# Reshaping an antibody interface with phosphoribosyl-AMP cyclohydrolase

The starting design is an antibody Fv that sits against a helix, a loop and neighbouring strands of its target, phosphoribosyl-AMP cyclohydrolase.

Target sequence: MSPIPDLTYNADGLIPCIVQDVDTREVLMMAWMNAESLRLTLERGETVFWSRSRQELWHKGATSGNTQTLVNLRYDCDADTVLALVHPAGPACHTGERTCFYRSFDQGVSPAEIG

Starting design: VH: QVQLQESGPGLVKPSETLSLTCTVSGFSVSDYQLHWVRQAPGKGLEWLGVIRGSGYTYYNTPFTSRLTISVDTSKNQFSLKLSSVTAADTAVYYCARAELLVLDHWGQGTLVTVSS VL: EIVLTQSPDFQSVTPKEKVTITCRASQSVTYGLHWYQQKPDQSPKLLIKHTSELASGIPSRFSGSGSGTDFTLTINSLEAEDAATYYCQQVSILTATFGQGTKLEIK

Backbone model:
């Protein structure tokens, strides 16, 4: 029996992965995984994604050092979304921001206040 | 062909540091989680800790103050250092590779004796 | 963190008998439970991975089952070469734990 549950991938063979800081509980980013990148995430103990634009595996932080050390993996009730609880080594966003979700629809309300 | 081989001194004096190296072939140390396990004579298996290719480690609680596991990706090796050893640290030491969280390949083990 | 307790510690068995070894975890096991066989002066050998999956090259007389906190290794028709010590193991993403071992001897 595989340690990977039966997950529901979309028509392109992809499943979204939400990445959350295990200590702060802040949502850091979302990216796509295929079956191979999910397997590699478990094998390496660090997040590995599938880059849709480059059509290749993407080991988060392999060049920059901003890796995301895996602490736990969970999936939602429909089994079509994965949650990765991580210790981030640095910024999750290529802009240098800690989270990719630093912009708000409402300019008067910060992400921290929305909670 | 996946292989792991432990190497290091077979005799270590009390209070000194036990140092072992695991040399691997058939895979890259950066691709798998790598473990150290030991077995005192006549006793059971005791998990020591794990390292990932990034250098991230996690140690069994009794060893957190004395144990260091490290990886050298350029040599395709990972290592163990256990400081302040006593006779209770006499054991066969194994390195092992995990595949999907199971220790699927083991070294043949090396006996380390702690004695004056 | 998770303690694995095997039963029995030791068993003397006759060839052709069915042998059952149990492993009880102090907490639910998420990523399955694994079984290893170790003969004298040898490295442990993987028998069962993820609770019930036979490792490559392992005879079909070995089987594993269980869920949650209670797991079993079964040898359906014991062979002389099965005299060994058997260990259960759980692995989480961060840690691993072994049971204390069960020694089987042939009468």
């Amino acid at each position: 029996m595989s340690p990977i549950p039966d997950l529901t991938y979309n028509a392109d063979g992809l499943i979204p992965c939400i990445v959350q800081d295990v200590d702060t509980r802040e949502v850091l980013m979302m990216a796509w995984m295929n079956a191979e990148s999910l397997r590699l995430t478990l094998e390496r103990g660090e997040t590995v994604f599938w880059s849709r634009s480059r059509q290749e595996l993407w080991h988060k932080g392999a060049t920059s050092g901003n890796t995301q050390t895996l602490v736990n993996l969970r999936y939602d009730c429909d089994a079509d979304t994965v949650l990765a609880l991580v210790h981030p080594a640095g910024p999750a966003c290529h802009t240098g921001e800690r989270t990719c979700f630093y912009r708000s629809f409402d300019q008067g309300v910060s992400p921290a206040e929305i909670g | 062909q996946v292989q792991l081989q432990e190497s290091g001194p077979g005799l270590v004096k009390p209070s000194e540091t036990l140092s072992l190296t695991c040399t691997v072939s058939g895979f890259s140390v950066s691709d798998y989680q790598l473990h150290w396990v030991r077995q005192a004579p006549g006793k059971g298996l005791e998990w020591l800790g794990v390292i990932r290719g990034s250098g991230y480690t996690y140690y069994n609680t009794p060893f957190t103050s004395r144990l260091t596991i490290s990886v050298d990706t350029s040599k395709n090796q990972f290592s163990l250092k256990l400081s302040s050893v006593t006779a209770a640290d006499t054991a066969v030491y194994y390195c092992a590779r995990a595949e999907l969280l199971v220790l699927d390949h083991w070294g043949q083990g090396t006996l380390v004796t702690v004695s004056s | 963190e998770i303690v694995l307790t095997q039963s029995p510690d030791f068993q003397s068995v006759t060839p052709k008998e069915k042998v059952t070894i149990t492993c009880r975890a102090s907490q639910s096991v998420t990523y399955g439970l694994h079984w290893y066989q170790q003969k004298p002066d040898q490295s442990p050998k993987l028998l069962i991975k993820h609770t019930s999956e036979l490792a490559s090259g392992i005879p079909s007389r070995f089987s594993g089952s269980g869920s949650g906190t209670d797991f079993t290794l079964t040898i359906n028709s014991l062979e002389a070469e099965d005299a060994a010590t058997y260990y259960c193991q759980q692995v989480s993403i961060l840690t691993a734990t072994f049971g204390q071992g069960t020694k089987l001897e042939i009468k």

The heavy-chain loops gather around target residues Leu42 to Glu46, where the helix ends, and heavy-chain Asp31 forms a salt bridge with target Arg44. The light-chain loops cover the strand around target Val71 and the target's N-terminus. Numbering is sequential along each chain.

All structures and binding changes here come from a computational model assessing predicted interfaces, and none is measured. Each design is built from the best so far, the incumbent, and compared with it.

## 1. Heavy-chain R52E

Predicted affinity decreases sharply with heavy-chain R52E. In the incumbent, this CDR-H2 arginine hydrogen-bonds to the backbone of target Gly45 and Leu70 and rests against target Thr69. The glutamate version cannot be placed reliably, so its contacts are unknown. A negative charge probably fits poorly beside backbone carbonyls and target Glu46. The change is dropped.

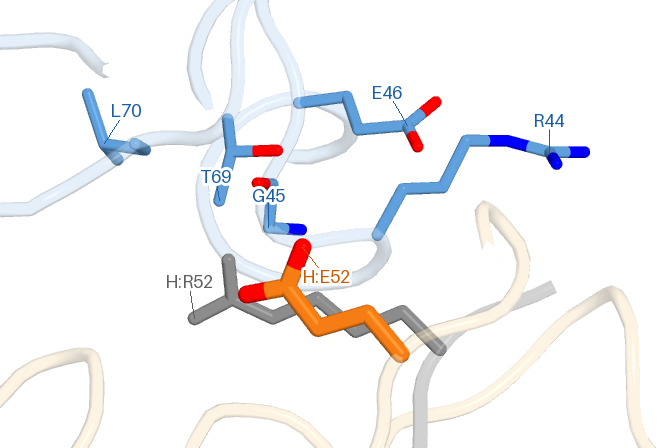
Heavy-chain R52E, with the old side chain in gray, the new one in orange, and target residues including Gly45, Glu46 and Leu70 in blue. These views use one predicted model apiece and draw its polar contacts as dashes; the text follows the consensus of the predictions, so the two can differ.

## 2. Heavy-chain E99T

Heavy-chain E99T is expected to enhance affinity, and this design becomes the incumbent. The original CDR-H3 glutamate sits close to target Glu43, putting like charges together. Threonine is shorter and neutral, and only grazes that residue. The gain therefore seems to come from relieving repulsion.

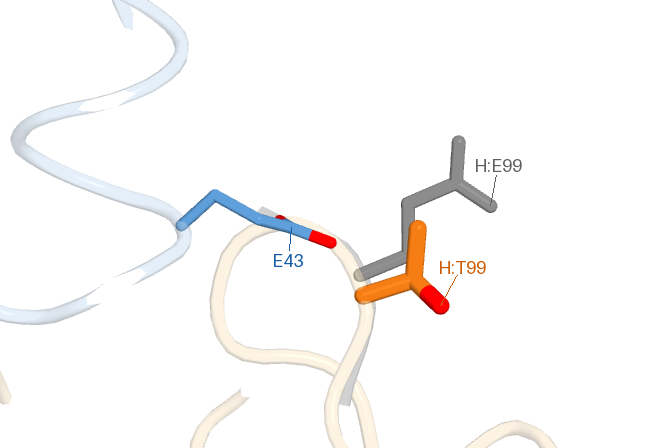
Heavy-chain E99T beside target Glu43.

## 3. Heavy-chain S30P

With heavy-chain S30P, predicted affinity is essentially unchanged. The CDR-H1 serine has a backbone hydrogen bond with target Arg44, whereas proline makes only marginal contact there. That bond appears to be dispensable, but proline offers no advantage, so serine stays.

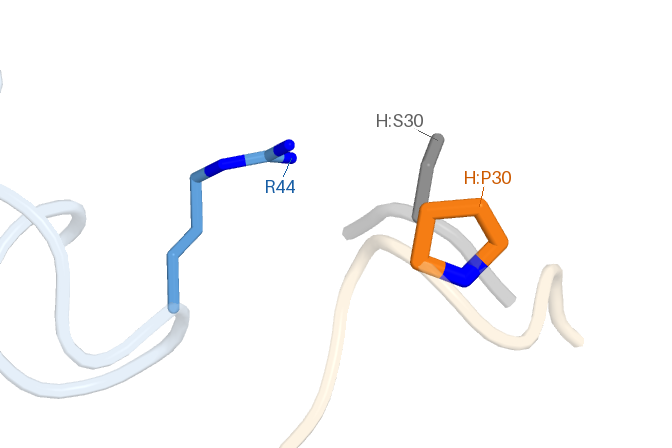
Heavy-chain S30P next to target Arg44.

## 4. Light-chain L94M

Predicted affinity holds about level for light-chain L94M. Leucine and methionine both lie against target Val71 from this CDR-L3 position. They are hydrophobic and similar in size, which may be all that this patch of strand requires. The incumbent keeps its leucine.

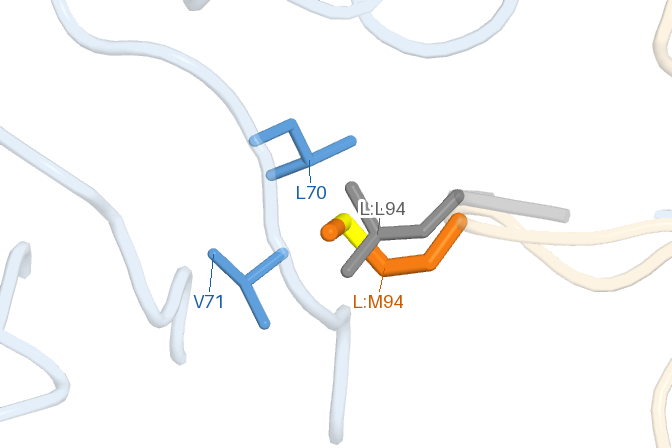
Light-chain L94M with target Leu70 and Val71.

## 5. Heavy-chain Q33L

Heavy-chain Q33L makes little difference to predicted affinity. The CDR-H1 glutamine hydrogen-bonds to the backbone of target Leu42 and leans on target Arg44. Leucine's side chain cannot make that bond and only skims target residues Leu42 to Gly45. Elsewhere, heavy-chain Tyr58 gains a hydrogen bond to target His87, so losses and gains may cancel. The incumbent stands.

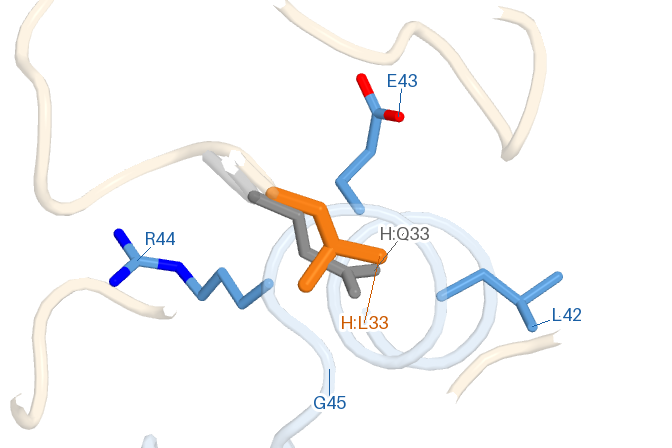
Heavy-chain Q33L alongside target Leu42, Glu43, Arg44 and Gly45.

## 6. Heavy-chain Y56I

The heavy-chain change Y56I is expected to reduce affinity. Tyrosine in CDR-H2 lies across target Thr69 and His87, while isoleucine keeps only a faint contact with the threonine. Heavy-chain Ser30 and Gln33 also lose their respective hydrogen bond and packing with target Arg44. A broad aromatic ring probably spans these strand residues in a way that a shorter, branched side chain cannot. Tyrosine is retained.

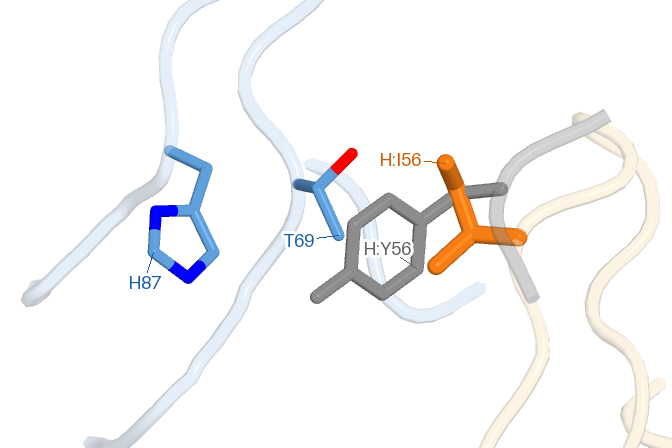
Heavy-chain Y56I near target Thr69 and His87.

## 7. Light-chain E53W + I93L + L94W

Combining light-chain E53W + I93L + L94W brings a large decrease in predicted affinity. In the incumbent, light-chain Glu53 hydrogen-bonds to the backbone of target Met1. Light-chain Ile93 nestles among target Leu42, Leu70, Val71 and Asn72, and light-chain Leu94 meets target Val71.

The variant has no dependable modelled placement. Bulky tryptophans may crowd the interface, or leucine's different branching may spoil the fit, but the effects cannot be separated. All three changes are discarded.

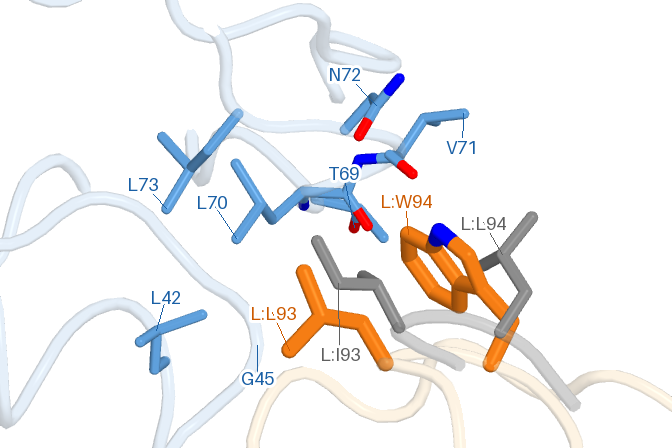
Light-chain I93L + L94W, with the variant laid onto the earlier design's pose, near target Leu42, Leu70, Val71 and Asn72.

## 8. Heavy-chain R52N

Predicted affinity increases with heavy-chain R52N, which joins heavy-chain E99T in the incumbent. Arginine's hydrogen bonds to the backbone of target Gly45 and Leu70 disappear. Asparagine instead hydrogen-bonds to target Thr69 and sits against target Glu46. Nearby, heavy-chain Gln33 gives up its bond to target Leu42 and shifts its packing from target Arg44 to Gly45.

Position 52 evidently does not need a positive charge. A compact, neutral amide seems to suit it, and glutamate's earlier result more likely reflects the added negative charge than the missing arginine.

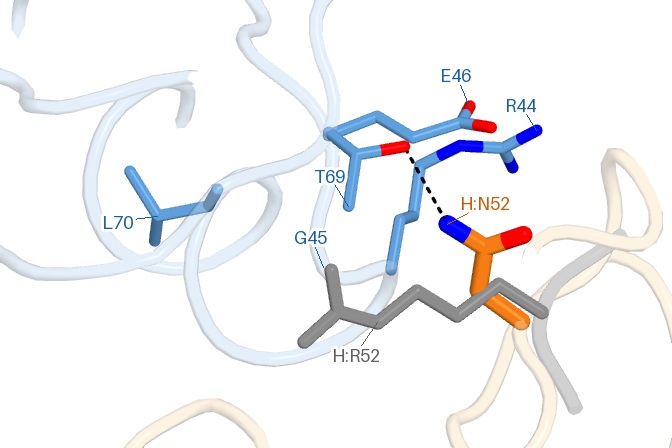
Heavy-chain R52N among target Gly45, Glu46, Thr69 and Leu70.

## 9. Heavy-chain Q33L

On the current incumbent, heavy-chain Q33L is expected to enhance affinity, and it is carried forward. Leucine preserves the backbone-to-backbone hydrogen bond with target Glu43 and the contact with target Gly45, and adds packing against target Arg44. Heavy-chain Ser54 gains a hydrogen bond to target Thr67, and light-chain Leu94 now reaches target Thr69.

The same change is neutral in design 5, whose background differs only at heavy-chain position 52. With asparagine there, the glutamine has already lost its bond to target Leu42, so replacing it plausibly costs less.

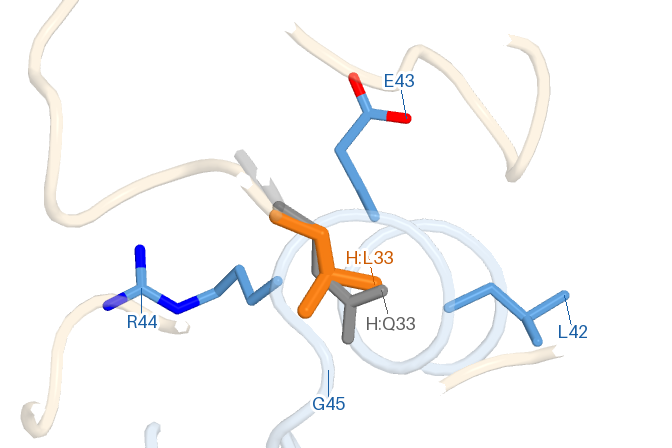
Heavy-chain Q33L facing target residues Leu42 to Gly45.

## 10. Heavy-chain L33R + T99E + D104E

Heavy-chain L33R + T99E + D104E is expected to reduce affinity greatly, and the incumbent remains. Arginine bonds to the backbone of target Leu42 but lacks leucine's backbone bond with target Glu43 and its packing against target Arg44. Heavy-chain Asn52 loses its hydrogen bond to target Thr69, and heavy-chain Ser54 loses its backbone bond to target Glu46 and its bond to target Thr67.

Heavy-chain Glu99 restores a negative charge near target Glu43, though the contact is slight, and heavy-chain position 104 has no consistent contact either way. The disrupted hydrogen bonds may explain the result, but no single change can be blamed.

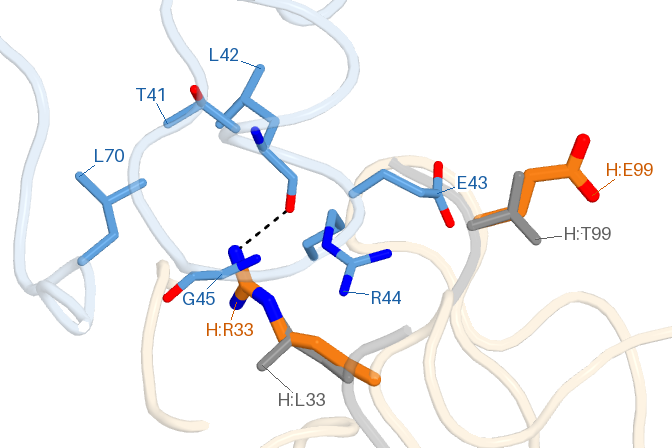
Heavy-chain L33R + T99E with target Leu42, Glu43, Arg44 and Gly45.

## 11. Heavy-chain L33F + T99E and light-chain I93L

Predicted affinity decreases steeply when heavy-chain L33F + T99E is combined with light-chain I93L. The model finds no trustworthy arrangement for this complex. Phenylalanine might be too large beside target Arg44 and Gly45, glutamate might repel target Glu43, and leucine might fit less well around target Leu42 and Val71. These remain untested possibilities, and none of the changes is kept.

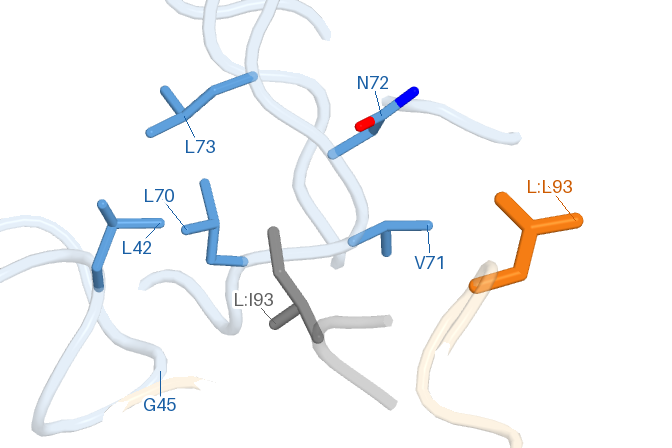
Light-chain I93L, with the variant superimposed on the earlier design's pose, beside target Leu42, Leu70, Val71 and Asn72.

## 12. Heavy-chain L34M and light-chain T30E + S92N

Together, heavy-chain L34M and light-chain T30E + S92N increase predicted affinity, and all three enter the incumbent. None of the original residues contacts the target consistently. Afterwards, light-chain Glu30 in CDR-L1 forms a salt bridge with target Arg74, while the other two still lack a stable partner. The new charge pair is the most visible explanation, although it is not tested alone and the accompanying changes could influence loop shape.

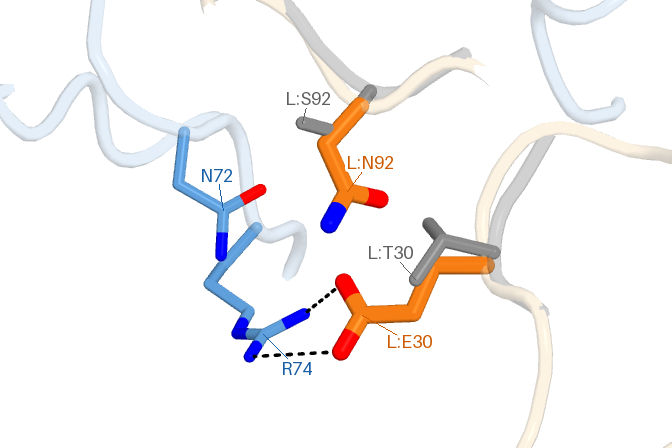
Light-chain T30E + S92N with target Asn72 and Arg74.

## 13. Light-chain Y31N

A decrease in predicted affinity follows light-chain Y31N. In the incumbent, this CDR-L1 tyrosine hydrogen-bonds to target Asn72 and the backbone of target Leu73. Asparagine contacts target Met1 instead, and the salt bridge between light-chain Glu30 and target Arg74 is lost. New packing between heavy-chain Leu100 and target Glu43 apparently cannot compensate. Asparagine is probably too short to reach the strand, and tyrosine stays.

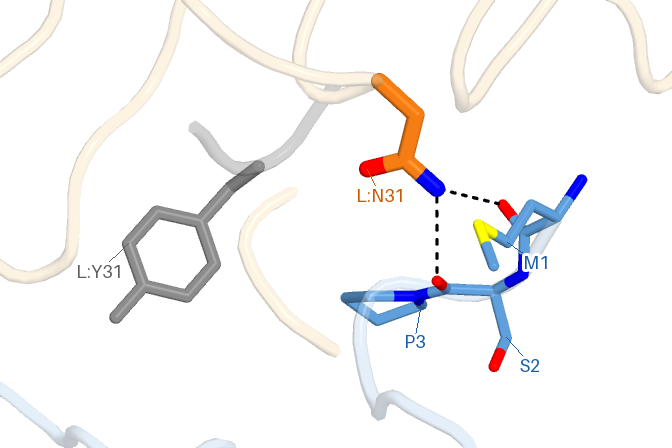
Light-chain Y31N, with the old binder laid onto the new pose, near target Met1, Ser2 and Pro3.

## 14. Heavy-chain G53E

Heavy-chain G53E is expected to reduce affinity substantially. The CDR-H2 glycine just brushes target Glu46, and the variant's position on the target is uncertain. Glutamate would add bulk and negative charge near an acidic residue, and it could also disturb a turn that relies on glycine's flexibility. The change is set aside.

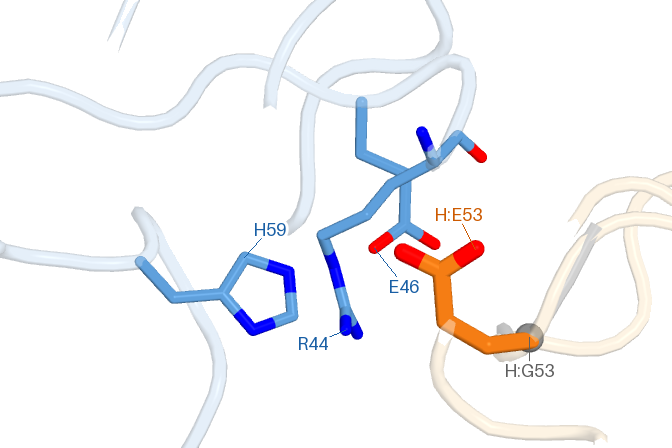
Heavy-chain G53E, with the variant overlaid on the earlier design's pose, near target Arg44, Glu46 and His59.

## 15. Light-chain H50L

Light-chain H50L leaves predicted affinity about where it is. The CDR-L2 histidine rests on target Met1 and Pro3. Leucine keeps those contacts and adds target Ser2, while heavy-chain Leu100 gains packing with target Pro3 and Glu43. The contacts do not explain why this brings no benefit. Histidine is retained.

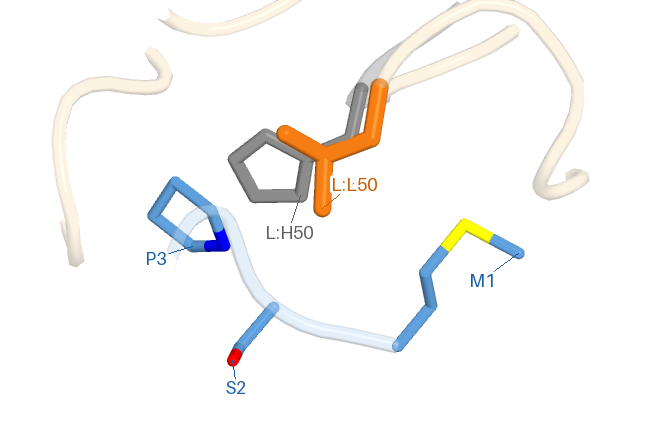
Light-chain H50L beside target Met1, Ser2 and Pro3.

## The final design

Design 12 is the best overall, with a confidently modelled interface and a large increase in predicted affinity over the start. It carries heavy-chain Q33L + L34M + R52N + E99T and light-chain T30E + S92N.

Final sequence: VH: QVQLQESGPGLVKPSETLSLTCTVSGFSVSDYLMHWVRQAPGKGLEWLGVINGSGYTYYNTPFTSRLTISVDTSKNQFSLKLSSVTAADTAVYYCARATLLVLDHWGQGTLVTVSS VL: EIVLTQSPDFQSVTPKEKVTITCRASQSVEYGLHWYQQKPDQSPKLLIKHTSELASGIPSRFSGSGSGTDFTLTINSLEAEDAATYYCQQVNILTATFGQGTKLEIK

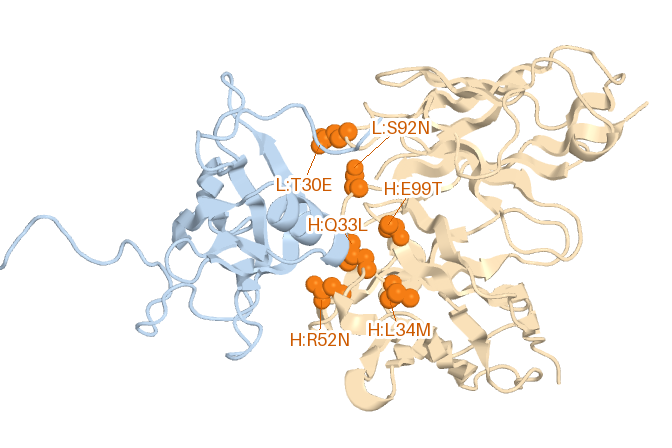
The whole final complex, with the target in pale blue, the binder in pale orange, and side chains that differ from the start as orange spheres.

## What this target wants from a binder

Around target Glu43 to Glu46, the predictions favor neutral side chains of modest size: heavy-chain Thr99, a hydrogen-bonding heavy-chain Asn52 and, once that asparagine is present, hydrophobic heavy-chain Leu33. Acidic residues find partners at the target's arginines, with heavy-chain Asp31 facing target Arg44 and light-chain Glu30 facing target Arg74.

Along the strands, the predictions favor heavy-chain Tyr56 and light-chain Tyr31, which combine reach with hydrogen bonding. Heavy-chain Ser54 adds polar contacts with target Glu46 and Thr67, while light-chain Ile93 and Leu94 provide hydrophobic cover around target Val71. There is some latitude at heavy-chain position 30 and light-chain positions 50 and 94, where proline, leucine and methionine, respectively, are tolerated.

The predictions argue against glutamate at heavy-chain positions 52, 53 and 99, all near acidic target residues, and against the smaller replacements tried for either tyrosine. Bulky residues at heavy-chain position 33 or light-chain positions 53 and 94, along with light-chain I93L, also warrant caution, though they are tested only in combinations.